A glutamine on a strand of the target, a lytic polysaccharide monooxygenase from Pseudomonadota, lies at the center of the site examined here, where several side chains of a nanobody (VHH) converge. Structures and binding effects alike are predicted from modeled interfaces, and none is measured.

Target sequence: KIPVRADSIQIFKWEYSAVHATRRWNYFITRSGWDPAKPLTRAQFDEKPFCTIQNDGQPYWKFNLKPAQPTIHQCQLPDRTGYQVILAVWEVADTQMGFYQIVDTHFTDTKGSPVMSPF

Starting binder sequence: QVQLQESGGGLVQPGGSLRLSCAASGSGTSVNSWGWYRQAPGKQRELVAAISRRGSANYADSVKGRFTISRDNAKNTVYLQMNSLKPEDTAVYYCTAQIREDNIMYWGQGTQVTVSS

This is the structural model for those sequences.
Amino acid sequence: KIPVRADSIQIFKWEYSAVHATRRWNYFITRSGWDPAKPLTRAQFDEKPFCTIQNDGQPYWKFNLKPAQPTIHQCQLPDRTGYQVILAVWEVADTQMGFYQIVDTHFTDTKGSPVMSPF
Amino acid sequence: QVQLQESGGGLVQPGGSLRLSCAASGSGTSVNSWGWYRQAPGKQRELVAAISRRGSANYADSVKGRFTISRDNAKNTVYLQMNSLKPEDTAVYYCTAQIREDNIMYWGQGTQVTVSS
Repeated sequence: KIPVRADSIQIFKWEYSAVHATRRWNYFITRSGWDPAKPLTRAQFDEKPFCTIQNDGQPYWKFNLKPAQPTIHQCQLPDRTGYQVILAVWEVADTQMGFYQIVDTHFTDTKGSPVMSPF
Repeated sequence: QVQLQESGGGLVQPGGSLRLSCAASGSGTSVNSWGWYRQAPGKQRELVAAISRRGSANYADSVKGRFTISRDNAKNTVYLQMNSLKPEDTAVYYCTAQIREDNIMYWGQGTQVTVSS
């Protein structure tokens, strides 16, 4: 589990084996009252993403839809405590499917930097 | 739509200081988090600093102790105070804002910072 502090910025890094034209990245987190003993279905997650990055807002890569390799995003995490799961969704433009990653996290009440940085 | 406008870039000697500003405008411009990225010619874009909704700051190792990010929520503006500038800090600096209303990350057009003798 990746430890996470309250009121933190999370840095997400994508290292692609094959770069694809991209519509967007969406990040979802489990509902505050989710049940880790039950199956991890979409119903266990907030319905709306807490962070979305769309390719069309980018300055230099606006000329095509392929993302930088690696792709690095910063996202404000919502308020949570304890064990939470982040669902990271990479929505490609040249297929009808998205690529998904699951990140297990542990939220604490300690203010500070994300654990993925030296702070 | 949301627009971010950077200012404060320019030419400065090594050891000097600059303060970058970025203001968000448009409908629905409550900002969750702000960030500053930079991109030097021929290099990949790198995250320099970020500040959370409640003001917690995060910095790249290369700028810790020299740069300070701050925000003024009343002016819907983020700042980057850059002290002890080095030639390696030369880059185009971009602000970013994650907008609370749609959770979408927006980017500014960039402002040039050049550190040269």

Numbering is sequential along each chain and follows no antibody scheme. The central glutamine is target Q74. Binder CDR1 reaches nearby target Q76, CDR2 faces target D7 and I9, and CDR3 runs along target F50 to I53. Each mutant is built on and compared with the incumbent, the best design so far, and its replacements are kept only if it does better.

In N58I+M105P, the replaced binder residues are N58 in CDR2, which grazes target I9, and M105 in CDR3, which rests against target I53 and Q74 and shares a backbone hydrogen bond with target T52. Per the model, the pair probably lowers affinity. No reliable pose emerges. Proline lacks an amide hydrogen and could break the backbone pairing, although N58I may also contribute.

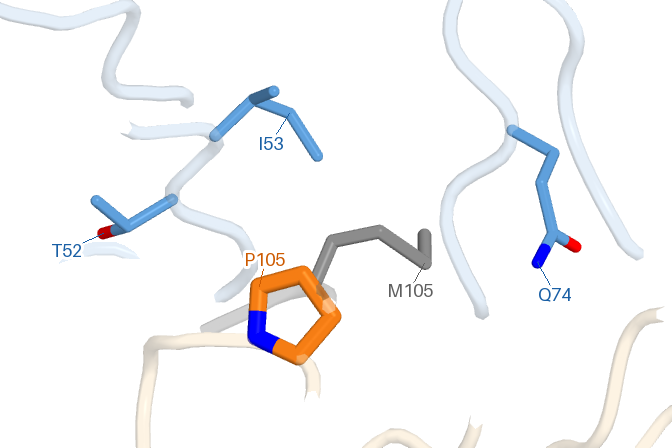
M105P beside target T52, I53 and Q74, with the old side chain gray, the new one orange and target residues blue. Here and below, any dashes link polar atoms that lie close in one sampled model; the description keeps to bonds found in a majority of the models.

Q98Y replaces a CDR3 glutamine that hydrogen-bonds to the backbone of target F50 and Q76. The replacement is predicted to weaken binding. The mutant cannot be placed with confidence, perhaps because a rigid ring cannot reproduce the amide's bridge between two target strands.

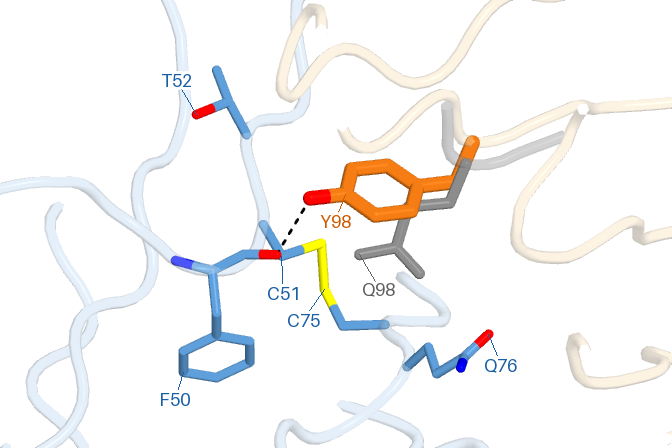
Q98Y with target F50, T52 and Q76.

W34Q+S56Y alters two peripheral binder residues: W34 in CDR1 brushes target Q74, and S56 in CDR2 brushes target D7 and K111. In the presence of both, predicted binding appears unaffected. Q34 remains marginal, and Y56 meets target R5. Binder R53 gains a salt bridge to target D7 while binder S52 and R54 lose hydrogen bonds to it, so the changes may cancel.

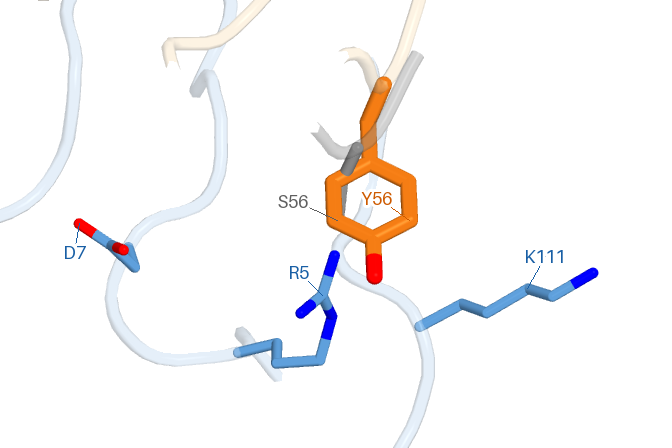
S56Y with target R5, D7 and K111.

S52R+R54K changes two CDR2 residues that hydrogen-bond to target D7. Binder S52 also contacts target I9, and R54 forms salt bridges with target D7 and D79. For this mutant, computed affinity declines sharply. No dependable pose is found. Lysine preserves the charge, so crowding by R52 is the likelier cause, though it is not tested alone.

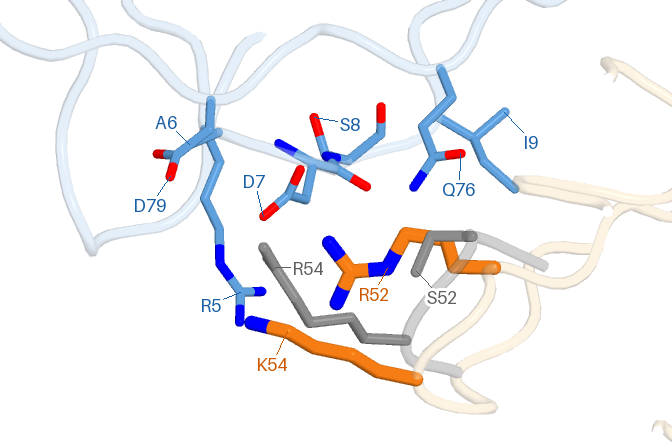
S52R+R54K with target D7, I9 and D79.

N58D puts a charge on the binder position that grazes target I9. It renders the binder neither more nor less potent in the prediction. D58 makes the same faint contact and is probably exposed enough to stay solvated.

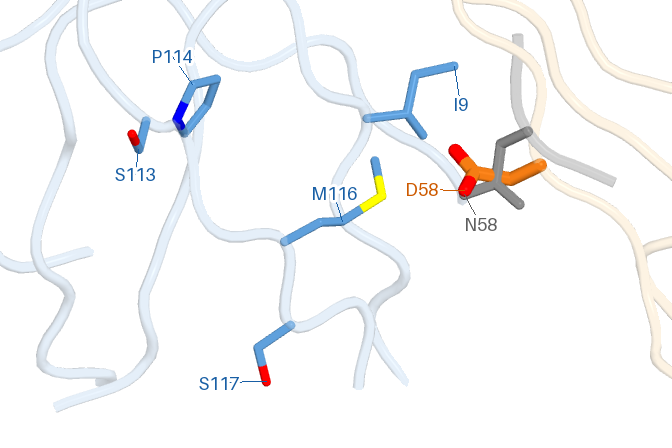
N58D with target I9, P114 and S117.

The mutant modeled next is S56I, at the binder serine lying loosely by target D7 and K111, and it appears to leave binding unaffected. I56 leans on target R5, while binder R54 loses its salt bridge to target D7. As with tyrosine, added bulk at this edge seems to bring no net gain.

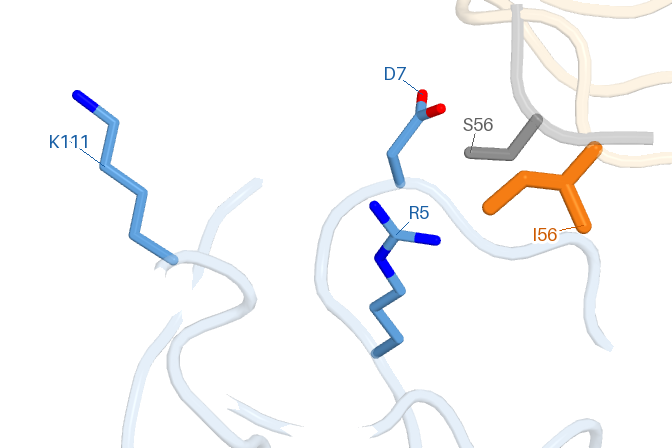
S56I with target R5, D7 and K111.

S33N+N103E replaces binder S33 in CDR1, in light contact with target I9, Q74 and Q76, and N103 in CDR3, which hydrogen-bonds to the backbone of target P49, touches F50 and pairs backbones with T52. Per the model, the combination probably lowers affinity greatly. The pose is uncertain. Added bulk at either position, or the new charge, could be responsible.

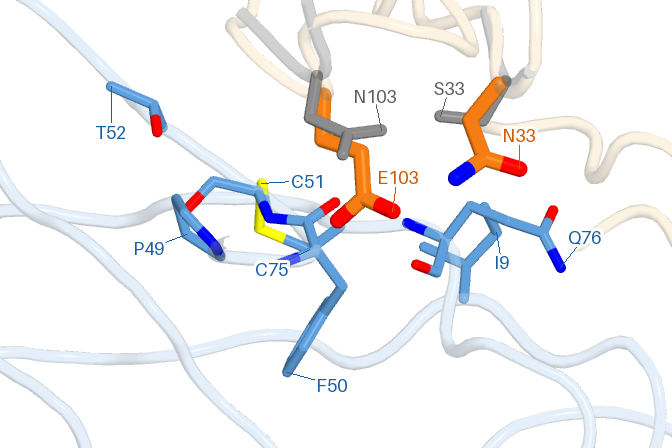
S33N+N103E laid onto the incumbent's pose, with target I9, P49, F50 and Q76.

Q98K substitutes lysine for the binder glutamine that bridges target F50 and Q76. It is predicted to weaken binding severely. No credible pose results. Lysine can donate hydrogen bonds but cannot accept them, and its charge may be poorly accommodated between the strands.

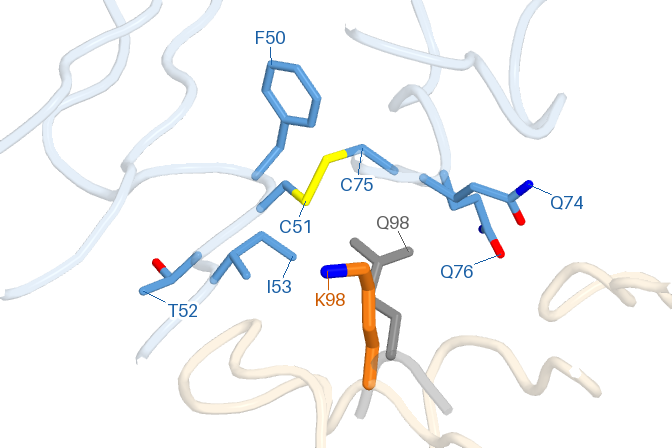
Q98K with target F50, Q74 and Q76.

S52L replaces the small binder serine that hydrogen-bonds to target D7 and lies against I9. In its presence, modeled binding appears greatly diminished. The complex is not confidently placed. Because W34Q+S56Y loses a hydrogen bond from this serine without penalty, lack of room seems the better explanation, and it also fits arginine.

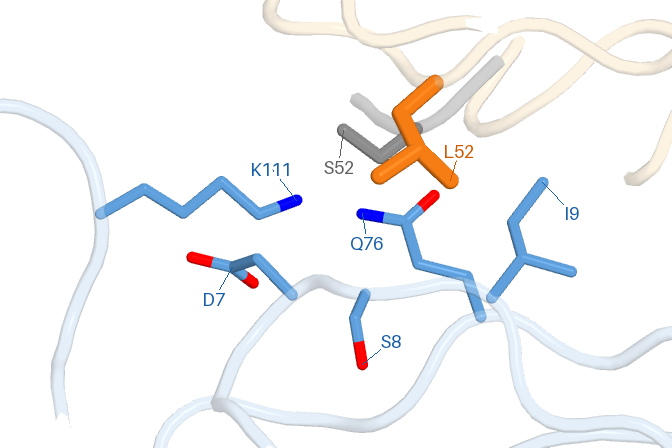
S52L with target D7, S8 and I9.

R54P removes the binder arginine that pairs with target D7 and D79. For this mutant, predicted affinity holds steady. P54 only skims target D7 and Q76, binder S52 loses its hold on D7, and binder I104 gains contact with target Q54. The polar network around D7 thus appears dispensable, perhaps because water competes for it.

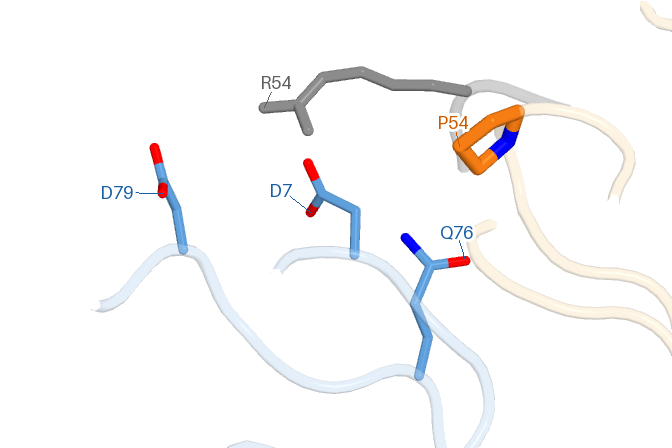
R54P with target D7, Q76 and D79.

N32L changes a CDR1 asparagine that lies against target Q76. It renders the binder more potent in the model, and the mutant becomes the incumbent. L32 keeps that contact, and binder Q98 now touches target C51. Leucine may cover the aliphatic part of Q76 at a lower desolvation cost than an amide.

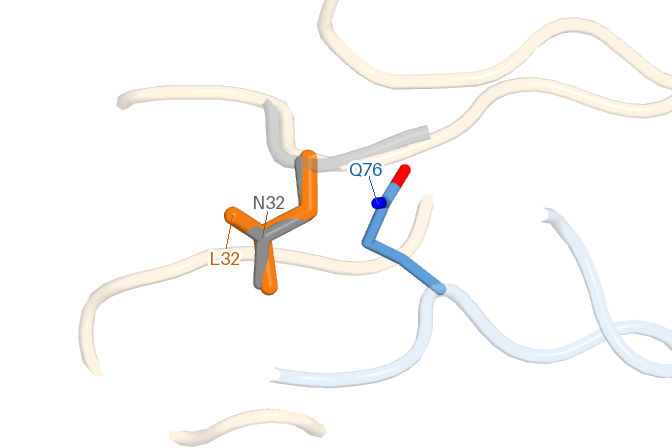
N32L with target Q76.

W34M+N103G shrinks both binder W34, marginal at target Q74, and binder N103, which engages target P49, F50 and T52. What is modeled here appears to enhance binding, and both replacements join the incumbent. M34 stays marginal, and G103 retains only the backbone bond to T52. Binder S33 gains hydrogen bonds to target Q74 and Q76, and binder Q98 meets target C75, while binder Y37 leaves Q74 and binder Q44 loosens from target Q69. Smaller side chains may let the loops settle differently, but neither replacement can be credited alone.

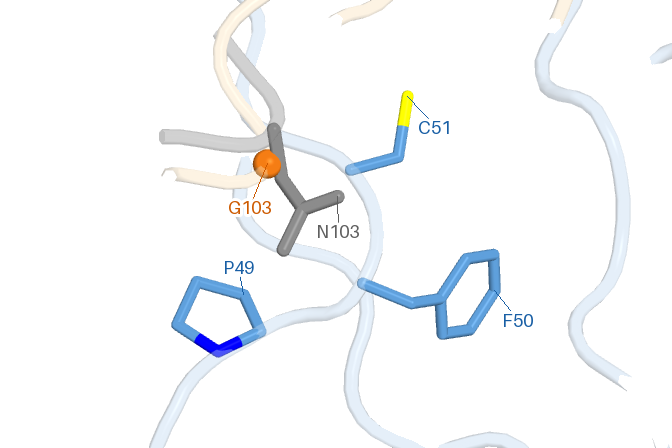
N103G with target P49, F50 and C51.

G103Y+M105Y places aromatic rings at two binder positions that pair backbones with target T52, where M105 also covers target I53 and Q74. Per the model, the pair probably lowers affinity by a wide margin. No trustworthy pose is obtained. Either ring could push CDR3 off the target strand.

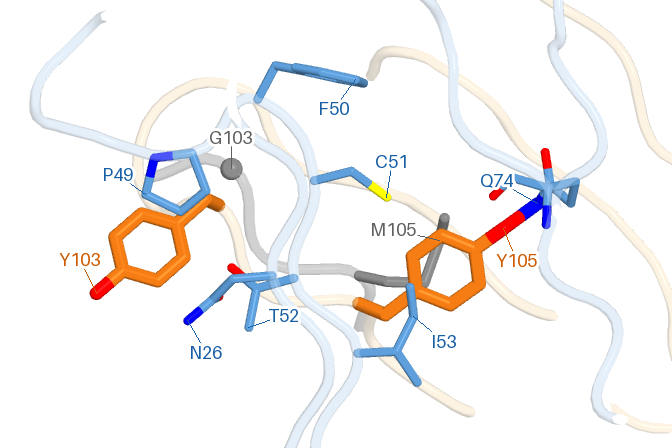
G103Y+M105Y with target F50, T52, I53 and Q74.

Q98N+G103P shortens the binder glutamine that contacts target F50, C75 and Q76 and stiffens the glycine paired with target T52. It is predicted to weaken binding greatly. The pose is unresolved. Asparagine may be too short to bridge the strands, and proline may distort the loop.

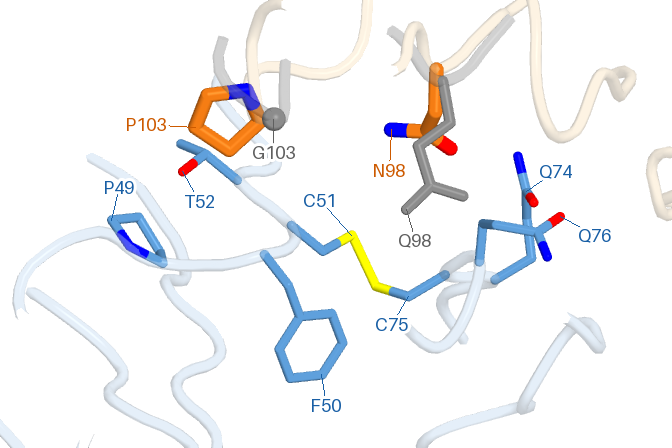
Q98N+G103P with target F50, T52, C75 and Q76.

R54E+G103P reverses the charge of the binder arginine paired with target D7 and again replaces the glycine opposite target T52. In the presence of both, computed binding appears strongly diminished. E54 hydrogen-bonds to target Q76 but brings its negative charge near D7. P103 keeps the T52 bond and contacts target P49, F50 and C51. Since losing the arginine is tolerated in R54P, repulsion or proline strain is the more plausible cause.

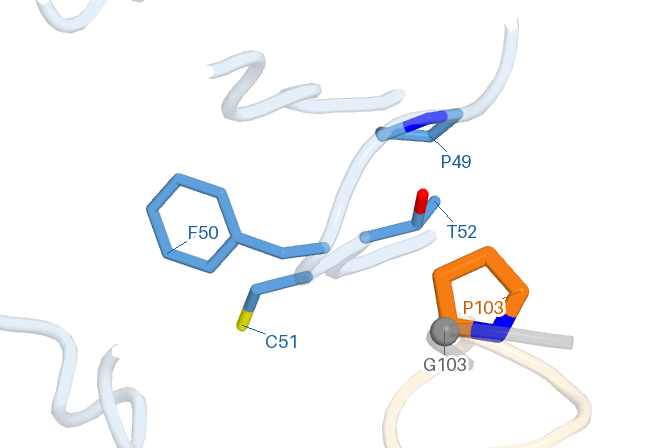
G103P with target P49, F50, C51 and T52.

I51D+S52R alters binder I51, which just reaches target I9, and S52, which now simply rests against it. For this mutant, predicted affinity declines steeply. No convincing pose is found. Arginine again probably lacks room, and aspartate may disturb the nanobody fold at a normally buried position.

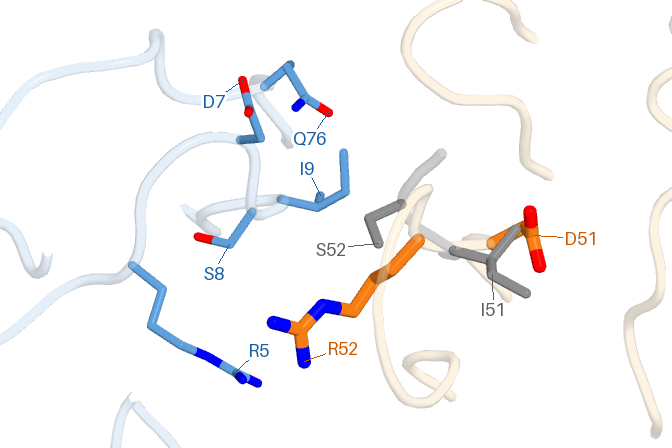
I51D+S52R with target D7, I9 and Q76.

S33N+M105L replaces binder S33, now hydrogen-bonded to target Q74 and Q76, and binder M105, which contacts target T52, I53 and Q74. The pair renders the binder less potent in the model. Both new residues keep those contacts, N33 adds target I9, and binder Y37 and T96 gain hydrogen bonds to Q74. Binder Q98, however, no longer lies snugly against target C75 and Q76, which may outweigh the gains.

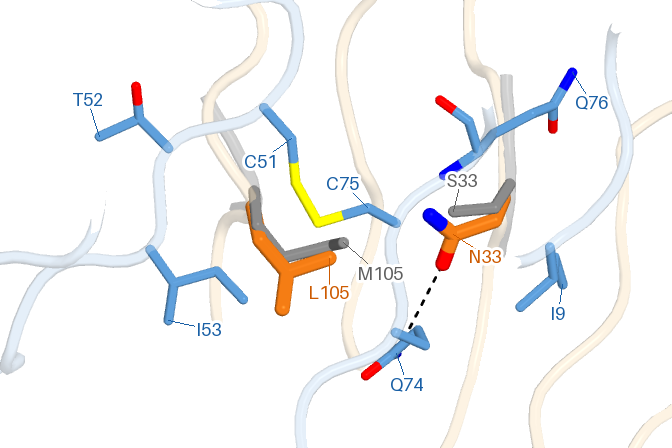
S33N+M105L with target I9, I53, Q74 and Q76.

The mutant modeled next is S33T, which adds a methyl group to the binder serine bonded to target Q74 and Q76, and it appears to impair binding severely. The pose cannot be assigned with confidence. The hydroxyl is retained, so tight space is the likely problem, consistent with both asparagine mutants.

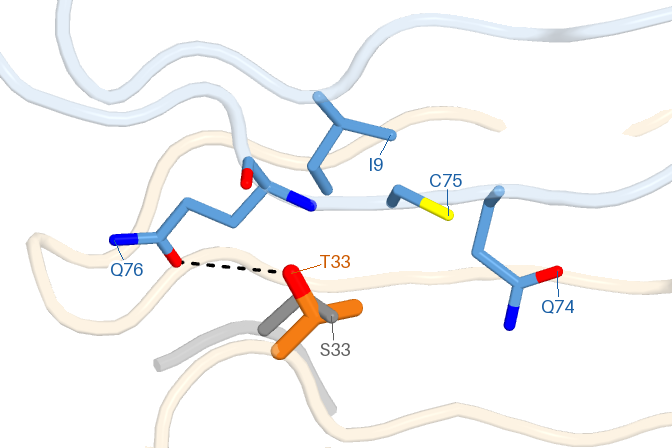
S33T with target I9, Q74 and Q76.

R53K+N58V changes binder R53, whose backbone hydrogen-bonds to target Q76, and binder N58, which now lies against target I9. Per the model, the pair probably boosts affinity, and it becomes the incumbent. K53 keeps the backbone bond, and V58 contacts target S117 as well as I9. Better nonpolar packing is a plausible reason, although K53 may contribute.

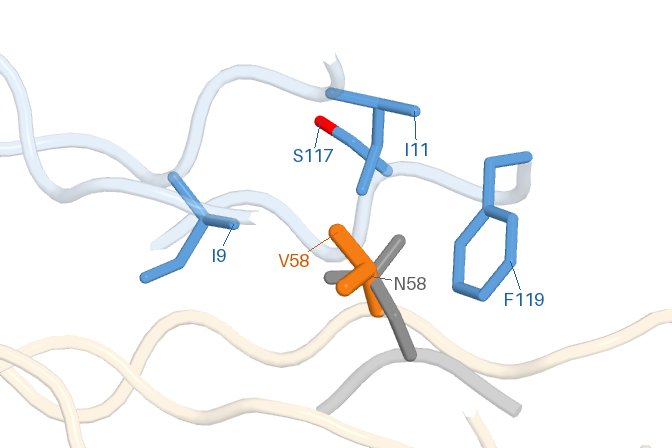
N58V with target I9, S117 and F119.

The best design overall carries N32L+W34M+R53K+N58V+N103G. It is predicted to bind far better than the starting nanobody, with a confidently modeled interface.

Final binder sequence: QVQLQESGGGLVQPGGSLRLSCAASGSGTSVLSMGWYRQAPGKQRELVAAISKRGSAVYADSVKGRFTISRDNAKNTVYLQMNSLKPEDTAVYYCTAQIREDGIMYWGQGTQVTVSS

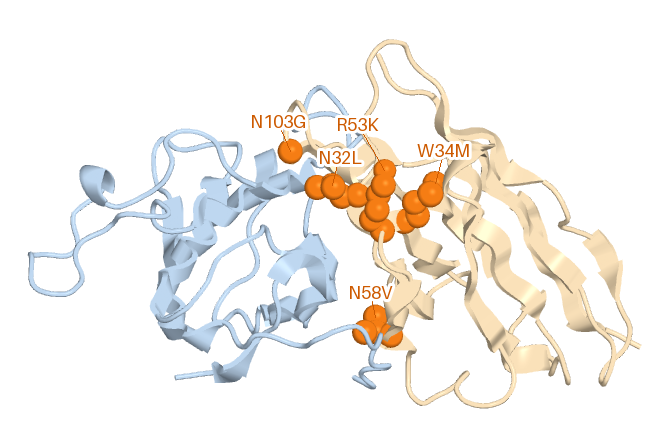
The final complex, with the target pale blue, the binder pale orange and side chains that differ from the start as orange spheres.

The predictions favor a binder that fits closely around target Q74 and Q76 and pairs its CDR3 backbone with target T52. At the center, they prefer glutamine at binder position 98, bridging the backbone of target F50 and Q76, and serine at positions 33 and 52, where space seems limited. Leucine at 32 against target Q76 is the only gain traced to a single replacement. Methionine at 105 suits target I53 and Q74, while glycine at 103, methionine at 34, lysine at 53 and valine at 58 are favored as members of pairs. Binder framework residues L47 and A60 add nonpolar contact with target F119.

Binder positions 54 and 56 appear more permissive, and the salt bridge to target D7 seems optional. The predictions disfavor larger side chains at 33 and 52 and every tested replacement of Q98. On the evidence of double mutants only, they also argue against proline or aromatic rings at 103 and 105 and against a negative charge facing target D7.